The binder covers a stretch of exposed strands on its target, a MoaD/ThiS family protein from Actinomycetota, along with a nearby helix and the C-terminal tail. The structures and binding effects described here are predicted by computation, not measured in a laboratory.

Target sequence: MQVKVHFVGMFKHHTKDAEKEYELREEATVGELLLAVGRDYGRRLPEQMWDAAGERFHPTISAVRKGSTALESEEQLKEGDEIYIFTRMAGG

The starting design, an 88-residue minibinder: SLEDLEDVPVTIEVNGKTYTVDAPGRDPDRPDREILPAYFPGKNGIVQIYVIAYPPKDVDDEYDDYQVKQTVRVDEDGKITVLGIREQ

The predicted pose of the binder on its target:
């Protein structure tokens, strides 16, 4: 299953890539995608964004389909999904 | 600045009902920016609406990204109250 990730804002500033394609197992979740992204780019990310020891993003790192509500970690991806990853501003 | 931004219509869903909310986000001085709307529902009818503006992928302008967070409340009657707006 192919999924395209778009890196937006501060996230793009660290990854130095605008996008990356991922080959995932059928029925893979958003959480599995984020794990793959973190393993690929974690060394370029500040520790405030990516916890290398725990292999998880800070909760302000968000994944969405364009124009939709934020995706939960357990949500299943679909073939050809385009997922936008960005950092929400804290507070408020 | 926030007052210079034009509204972006953002469609949200709260308790099975769909609403269109105007959220500041488009800079008329930067018409080439891609617009990414997103929203995060919370408790008690609170919704955080984000409009992220970023350069097209072929433009190396990493310092010109911005985002606007608008917090609204949708009450039981469907009335939408803006609680706050912040720009980063």
């Amino acid at each position: 299953m192919q999924v395209k990730v778009h890196f937006v804002g501060m996230f793009k500033h660290h990854t130095k890539d605008a996008e990356k394609e991922y080959e995932l197992r059928e029925e893979a979740t958003v959480g599995e995608l984020l794990l793959a992204v973190g393993r690929d780019y974690g060394r370029r990310l500040p520790e405030q964004m990516w916890d290398a020891a725990g292999e998880r993003f800070h909760p302000t790192i968000s994944a969405v389909r364009k124009g939709s509500t934020a995706l939960e970690s357990e949500e299943q991806l679909k073939e050809g999904d385009e997922i936008y990853i960005f950092t929400r501003m804290a507070g408020g | 600045s926030l007052e210079d931004l034009e509204d972006v219509p953002v469609t949200i869903e709260v308790n099975g009902k769909t609403y269109t909310v105007d959220a500041p986000g488009r800079d008329p001085d930067r018409p080439d920016r891609e617009i990414l709307p997103a929203y995060f529902p919370g408790k008690n009818g609170i919704v955080q609406i984000y409009v992220i503006a970023y350069p097209p992928k072929d433009v190396d302008d990493e310092y010109d990204d911005y985002q606007v967070k608008q917090t609204v409340r949708v009450d039981e009657d469907g009335k939408i109250t803006v609680l706050g707006i912040r720009e980063q």

Each design makes one substitution in the binder and is compared with the baseline, the best design up to that point.

With I52M, predicted binding holds steady. Isoleucine on binder strand 4 rests against target F86, and methionine does the same, suggesting that either sizeable hydrophobic side chain suits this aromatic ring. The baseline keeps I52.

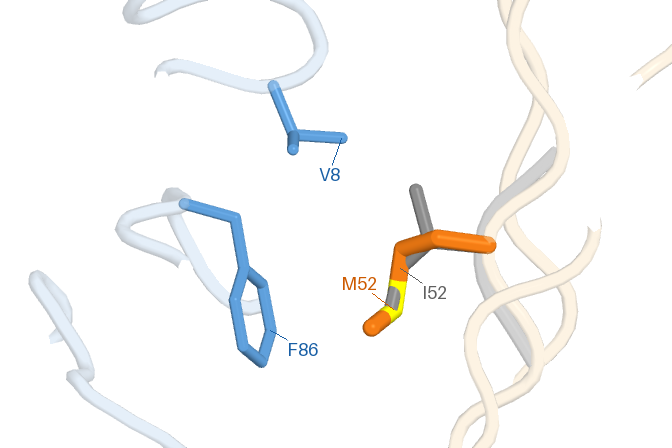
I52M beside target V8 and F86, with the old side chain gray, the new one orange and target residues blue. Only one of the repeated predictions is pictured each time, with dashes for its possible hydrogen bonds; the text counts only contacts that most of the models share.

For Q88N, computed binding is about level. The shorter amide on strand 6 only grazes target M89, which glutamine lies against. Binder R86 also leaves that methionine, while binder K69 reaches target G92, perhaps compensating. The substitution is not kept.

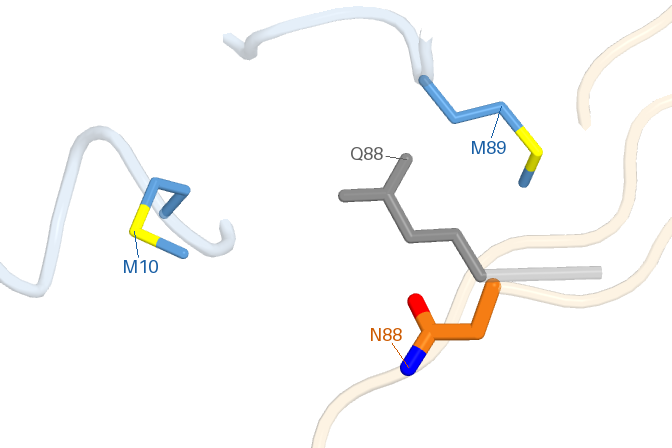
Q88N with target M10 and M89.

Q67R appears inconsequential for predicted binding. On strand 5, glutamine hydrogen-bonds to the backbone of target T87 and M89. Arginine, also a donor, keeps the T87 bond but trades M89 for target R88. Binder Y39 and K69 lose contacts without evident cost, and Q67 stays.

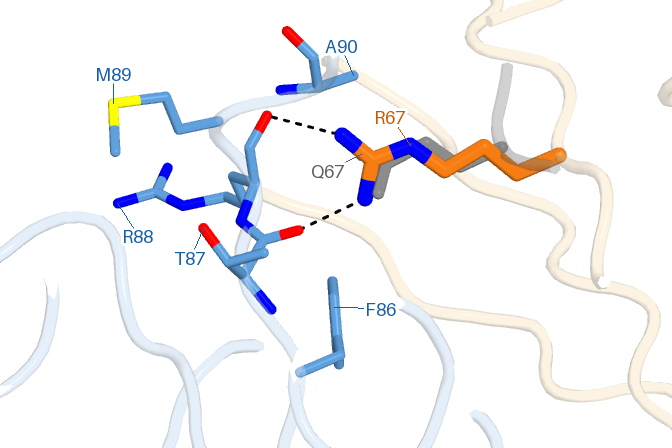
Q67R with target F86, T87, R88, M89 and A90.

The binder bearing P41Q falls far below the baseline in the prediction, and it cannot be placed reliably on the target. Proline on strand 3 only brushes target T69, so direct contact explains little. Its ring may instead hold the backbone in shape for the preceding interface residues. P41 is retained.

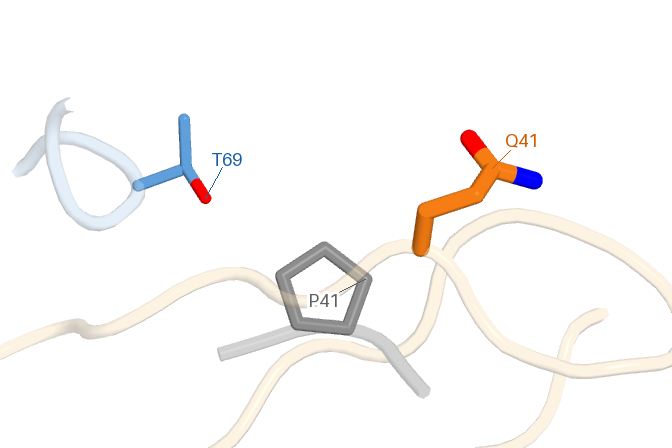
P41Q near target T69, with the variant laid onto the earlier design's pose.

Next comes E34D, which leaves modelled binding essentially unchanged. Neither acid makes a lasting target contact from this strand 3 position, so shortening the side chain while keeping its charge plausibly matters little. The baseline stands.

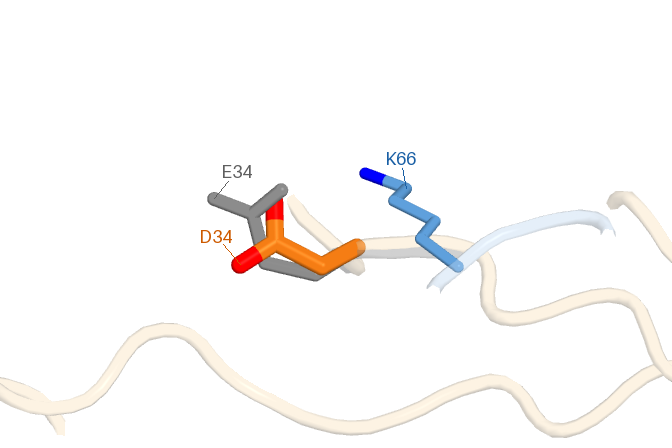
E34D with target K66.

The verdict on K69M is improved predicted binding. Lysine on strand 5 lies against target M89 and hydrogen-bonds to the backbone of target G91. Methionine gives up that bond and nestles against M89 and G92, where an uncharged, flexible chain may fit better. Binder Y50 gains contact with target F86 and a hydrogen bond to the M89 backbone, a partner that binder Q67 releases. Binder F40 also reaches target V64. K69M joins the baseline.

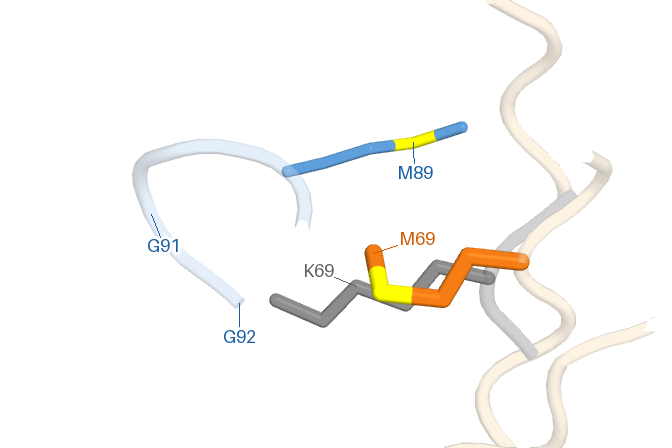
K69M with target M89, G91 and G92.

With P55D, computed binding improves. The loop proline has only glancing contact with target K12. After the change, the binder backbone at D55 and D58 hydrogen-bonds to K12, and binder V59 settles against target K12 and K16. Removing the ring probably lets the loop adjust, and an acid suits these nearby lysines. The gain comes despite losing the salt bridge from binder K57 to target E19 and the contact of binder Y63 with target H13. The baseline now carries K69M/P55D.

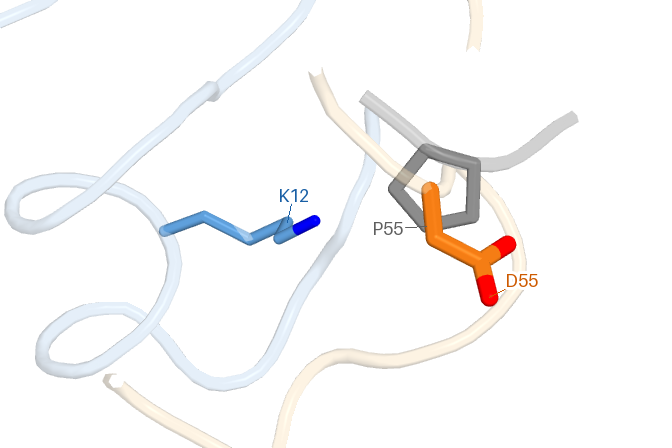
P55D with target K12.

For Q88M, predicted binding is lower. The side chain moves from target M89 to A90, and binder Y50, Q67 and M69 all lose their hold on M89. Since asparagine was tolerated earlier despite little contact of its own, the cost may lie in this wider disturbance. Q88 remains.

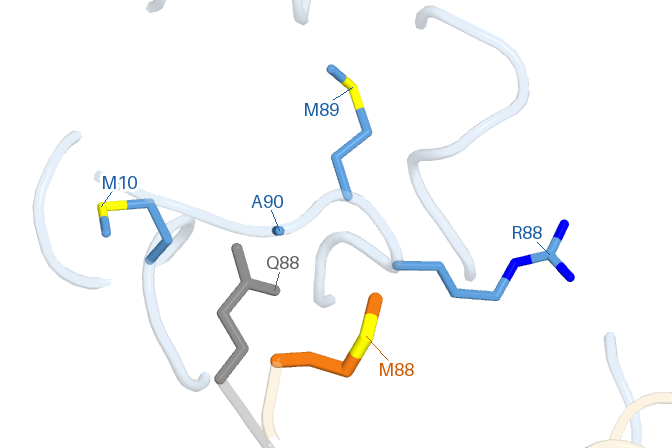
Q88M with target M10, R88, M89 and A90.

V68L appears detrimental to modelled binding. Both side chains only skim target M89 from strand 5, so the effect is probably indirect. Binder Y50 loses target F86 and its M89 backbone bond, and binder D65 loses its bond to target G9. New contacts from binder L36 and Q67 apparently do not compensate, and valine stays.

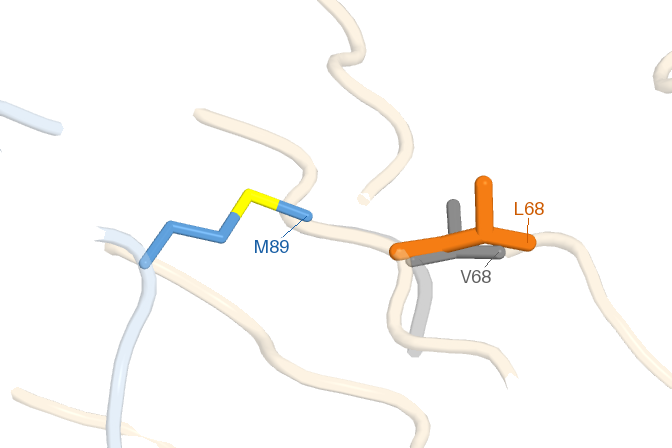
V68L with target M89.

The binder bearing Y50Q is predicted to underperform the baseline. Glutamine on strand 4 preserves tyrosine's contacts with target F86, R88 and the M89 backbone, and even adds a bond to the target T87 backbone. However, binder Q67 loses its own T87 bond, while binder L36 and M69 slip off target V64 and G92, respectively. An aromatic ring may cover this surface better than an amide, even one with more partners. Y50 is kept.

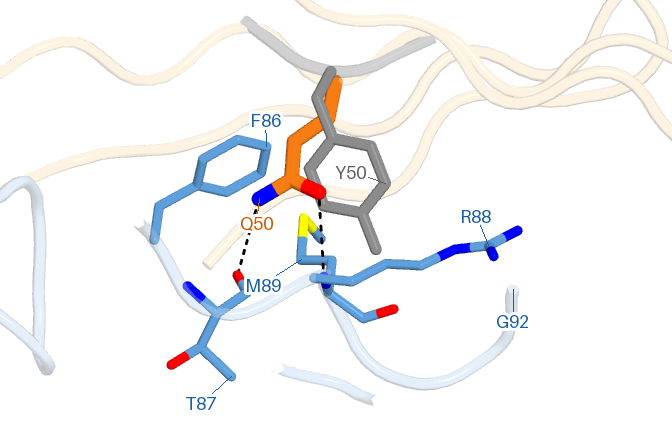
Y50Q with target F86, T87, R88, M89 and G92.

Turning to A38S, the model predicts weaker binding. Serine on strand 3 still meets target V64, but brings a hydroxyl to a nonpolar spot where shedding water is likely costly. Binder Y50 also loses target F86, although binder Q67 regains its M89 backbone bond. Alanine remains.

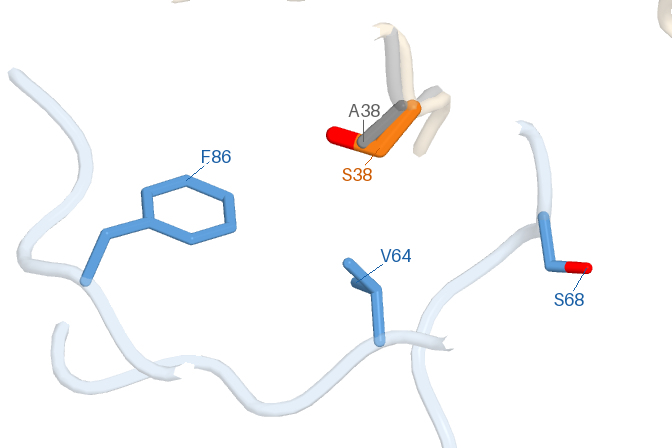
A38S with target V64, S68 and F86.

The result for I52T is poorer predicted binding. In this baseline, isoleucine spans target V8 and F86, whereas the smaller, more polar threonine reaches only V8. Binder Y50 and D55 also lose contacts, though L36, A38 and D65 gain some. Together with the tolerated methionine, this points to a need for hydrophobic bulk, and I52 stays.

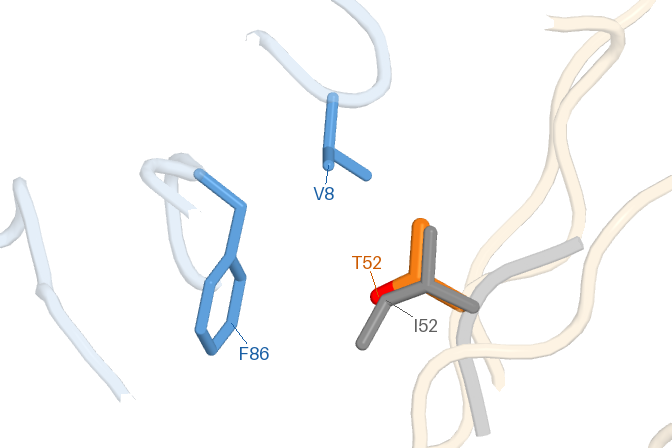
I52T with target V8 and F86.

With I35K, computed binding weakens sharply. Either residue on strand 3 makes only marginal contact with target K66, and binder Y50 loses target F86 and its M89 backbone bond. These changes hardly explain so large a drop. Lysine might unsettle the binder's own packing or repel K66. The substitution is dropped.

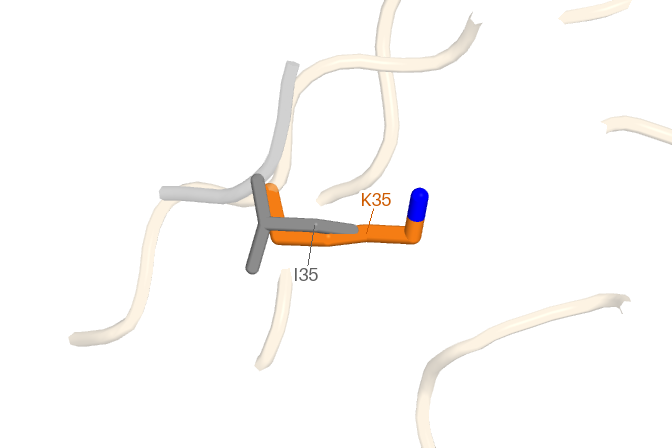
I35K, with no target residue close enough to be drawn.

For D60E, predicted binding is steady. Both acids form a salt bridge with target K16, so this loop position seems to accommodate the extra length. The baseline keeps D60.

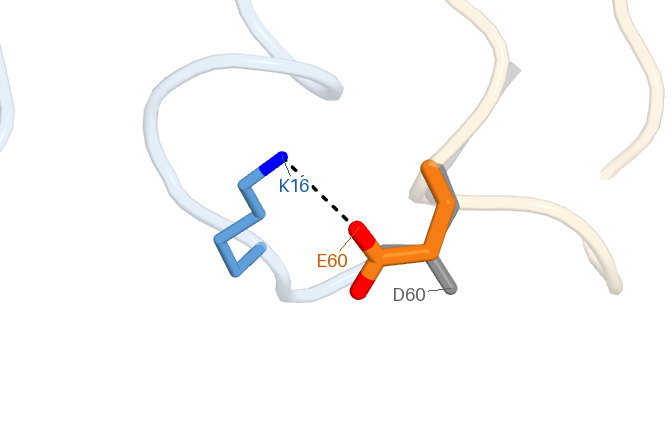
D60E with target K16.

E87Y appears neutral for modelled binding. Glutamate and tyrosine alike sit on strand 6 at the fringe of target M89. The salt bridge between binder D60 and target K16 disappears, which suggests that it contributes little. E87 is retained.

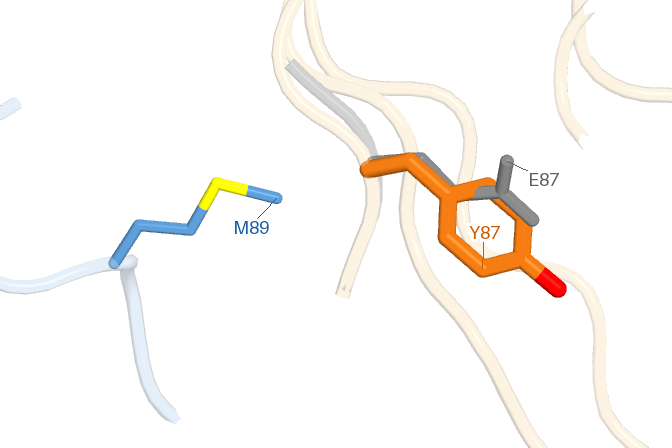
E87Y with target M89.

The binder bearing D65E does worse than the baseline in the prediction. The longer loop residue keeps aspartate's salt bridge to target K12 and its hydrogen bond to the target G9 backbone, but no longer fits snugly against G9. Binder Y50, I52 and M69 lose contact with target F86, V8 and G92, respectively, while binder Q67 gains contacts along the tail. The added length may nudge the interface out of position, and D65 stays.

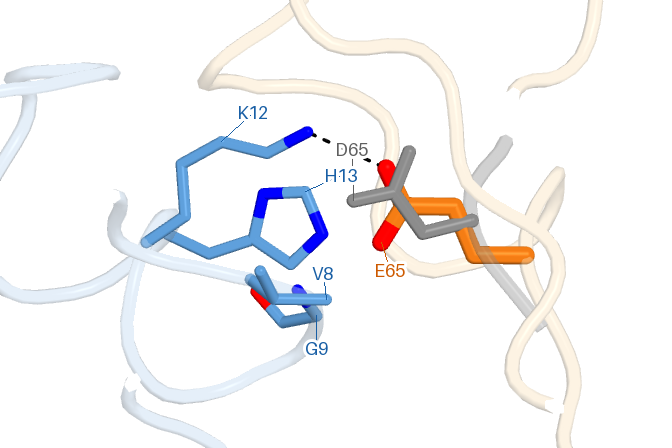
D65E with target V8, G9, K12 and H13.

The best design overall is K69M/P55D, with a confidently modelled interface and predicted binding far better than that of the start.

Final sequence: SLEDLEDVPVTIEVNGKTYTVDAPGRDPDRPDREILPAYFPGKNGIVQIYVIAYDPKDVDDEYDDYQVMQTVRVDEDGKITVLGIREQ

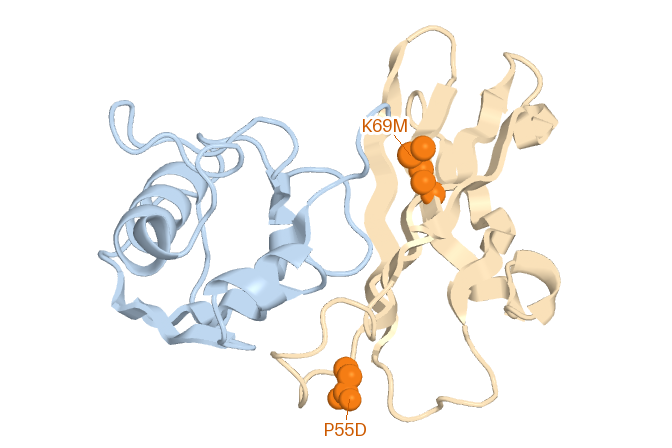
The whole final complex, with the target pale blue, the binder pale orange and the side chains that differ from the start as orange spheres.

Against this target, the predictions favor nonpolar cover for the patch formed by target V8, V64, Y84 and F86. That means a small nonpolar residue at binder position 38, a bulky hydrophobic one at 52 and tyrosine at 50. Binder L36, F40 and Y54 complete the cover, while P37 and Y39 make backbone hydrogen bonds with target G67 and S68, although none of these was varied.

At the target's tail, the predictions favor methionine over lysine at binder position 69, against target M89 and G92. Binder position 67 accepts glutamine or arginine as a donor to the target backbone, and position 88 tolerates an amide better than methionine. Near target K12, they favor aspartate over proline at binder position 55 and over glutamate at 65. Binder positions 34, 60 and 87 tolerate the changes tried.

The models argue against polar replacements at binder positions 38, 50 and 52, even when these bring extra hydrogen bonds. They also caution against treating lightly contacting residues as free to change: binder V68 is better left alone, and the largest predicted losses come from replacing binder I35 and P41.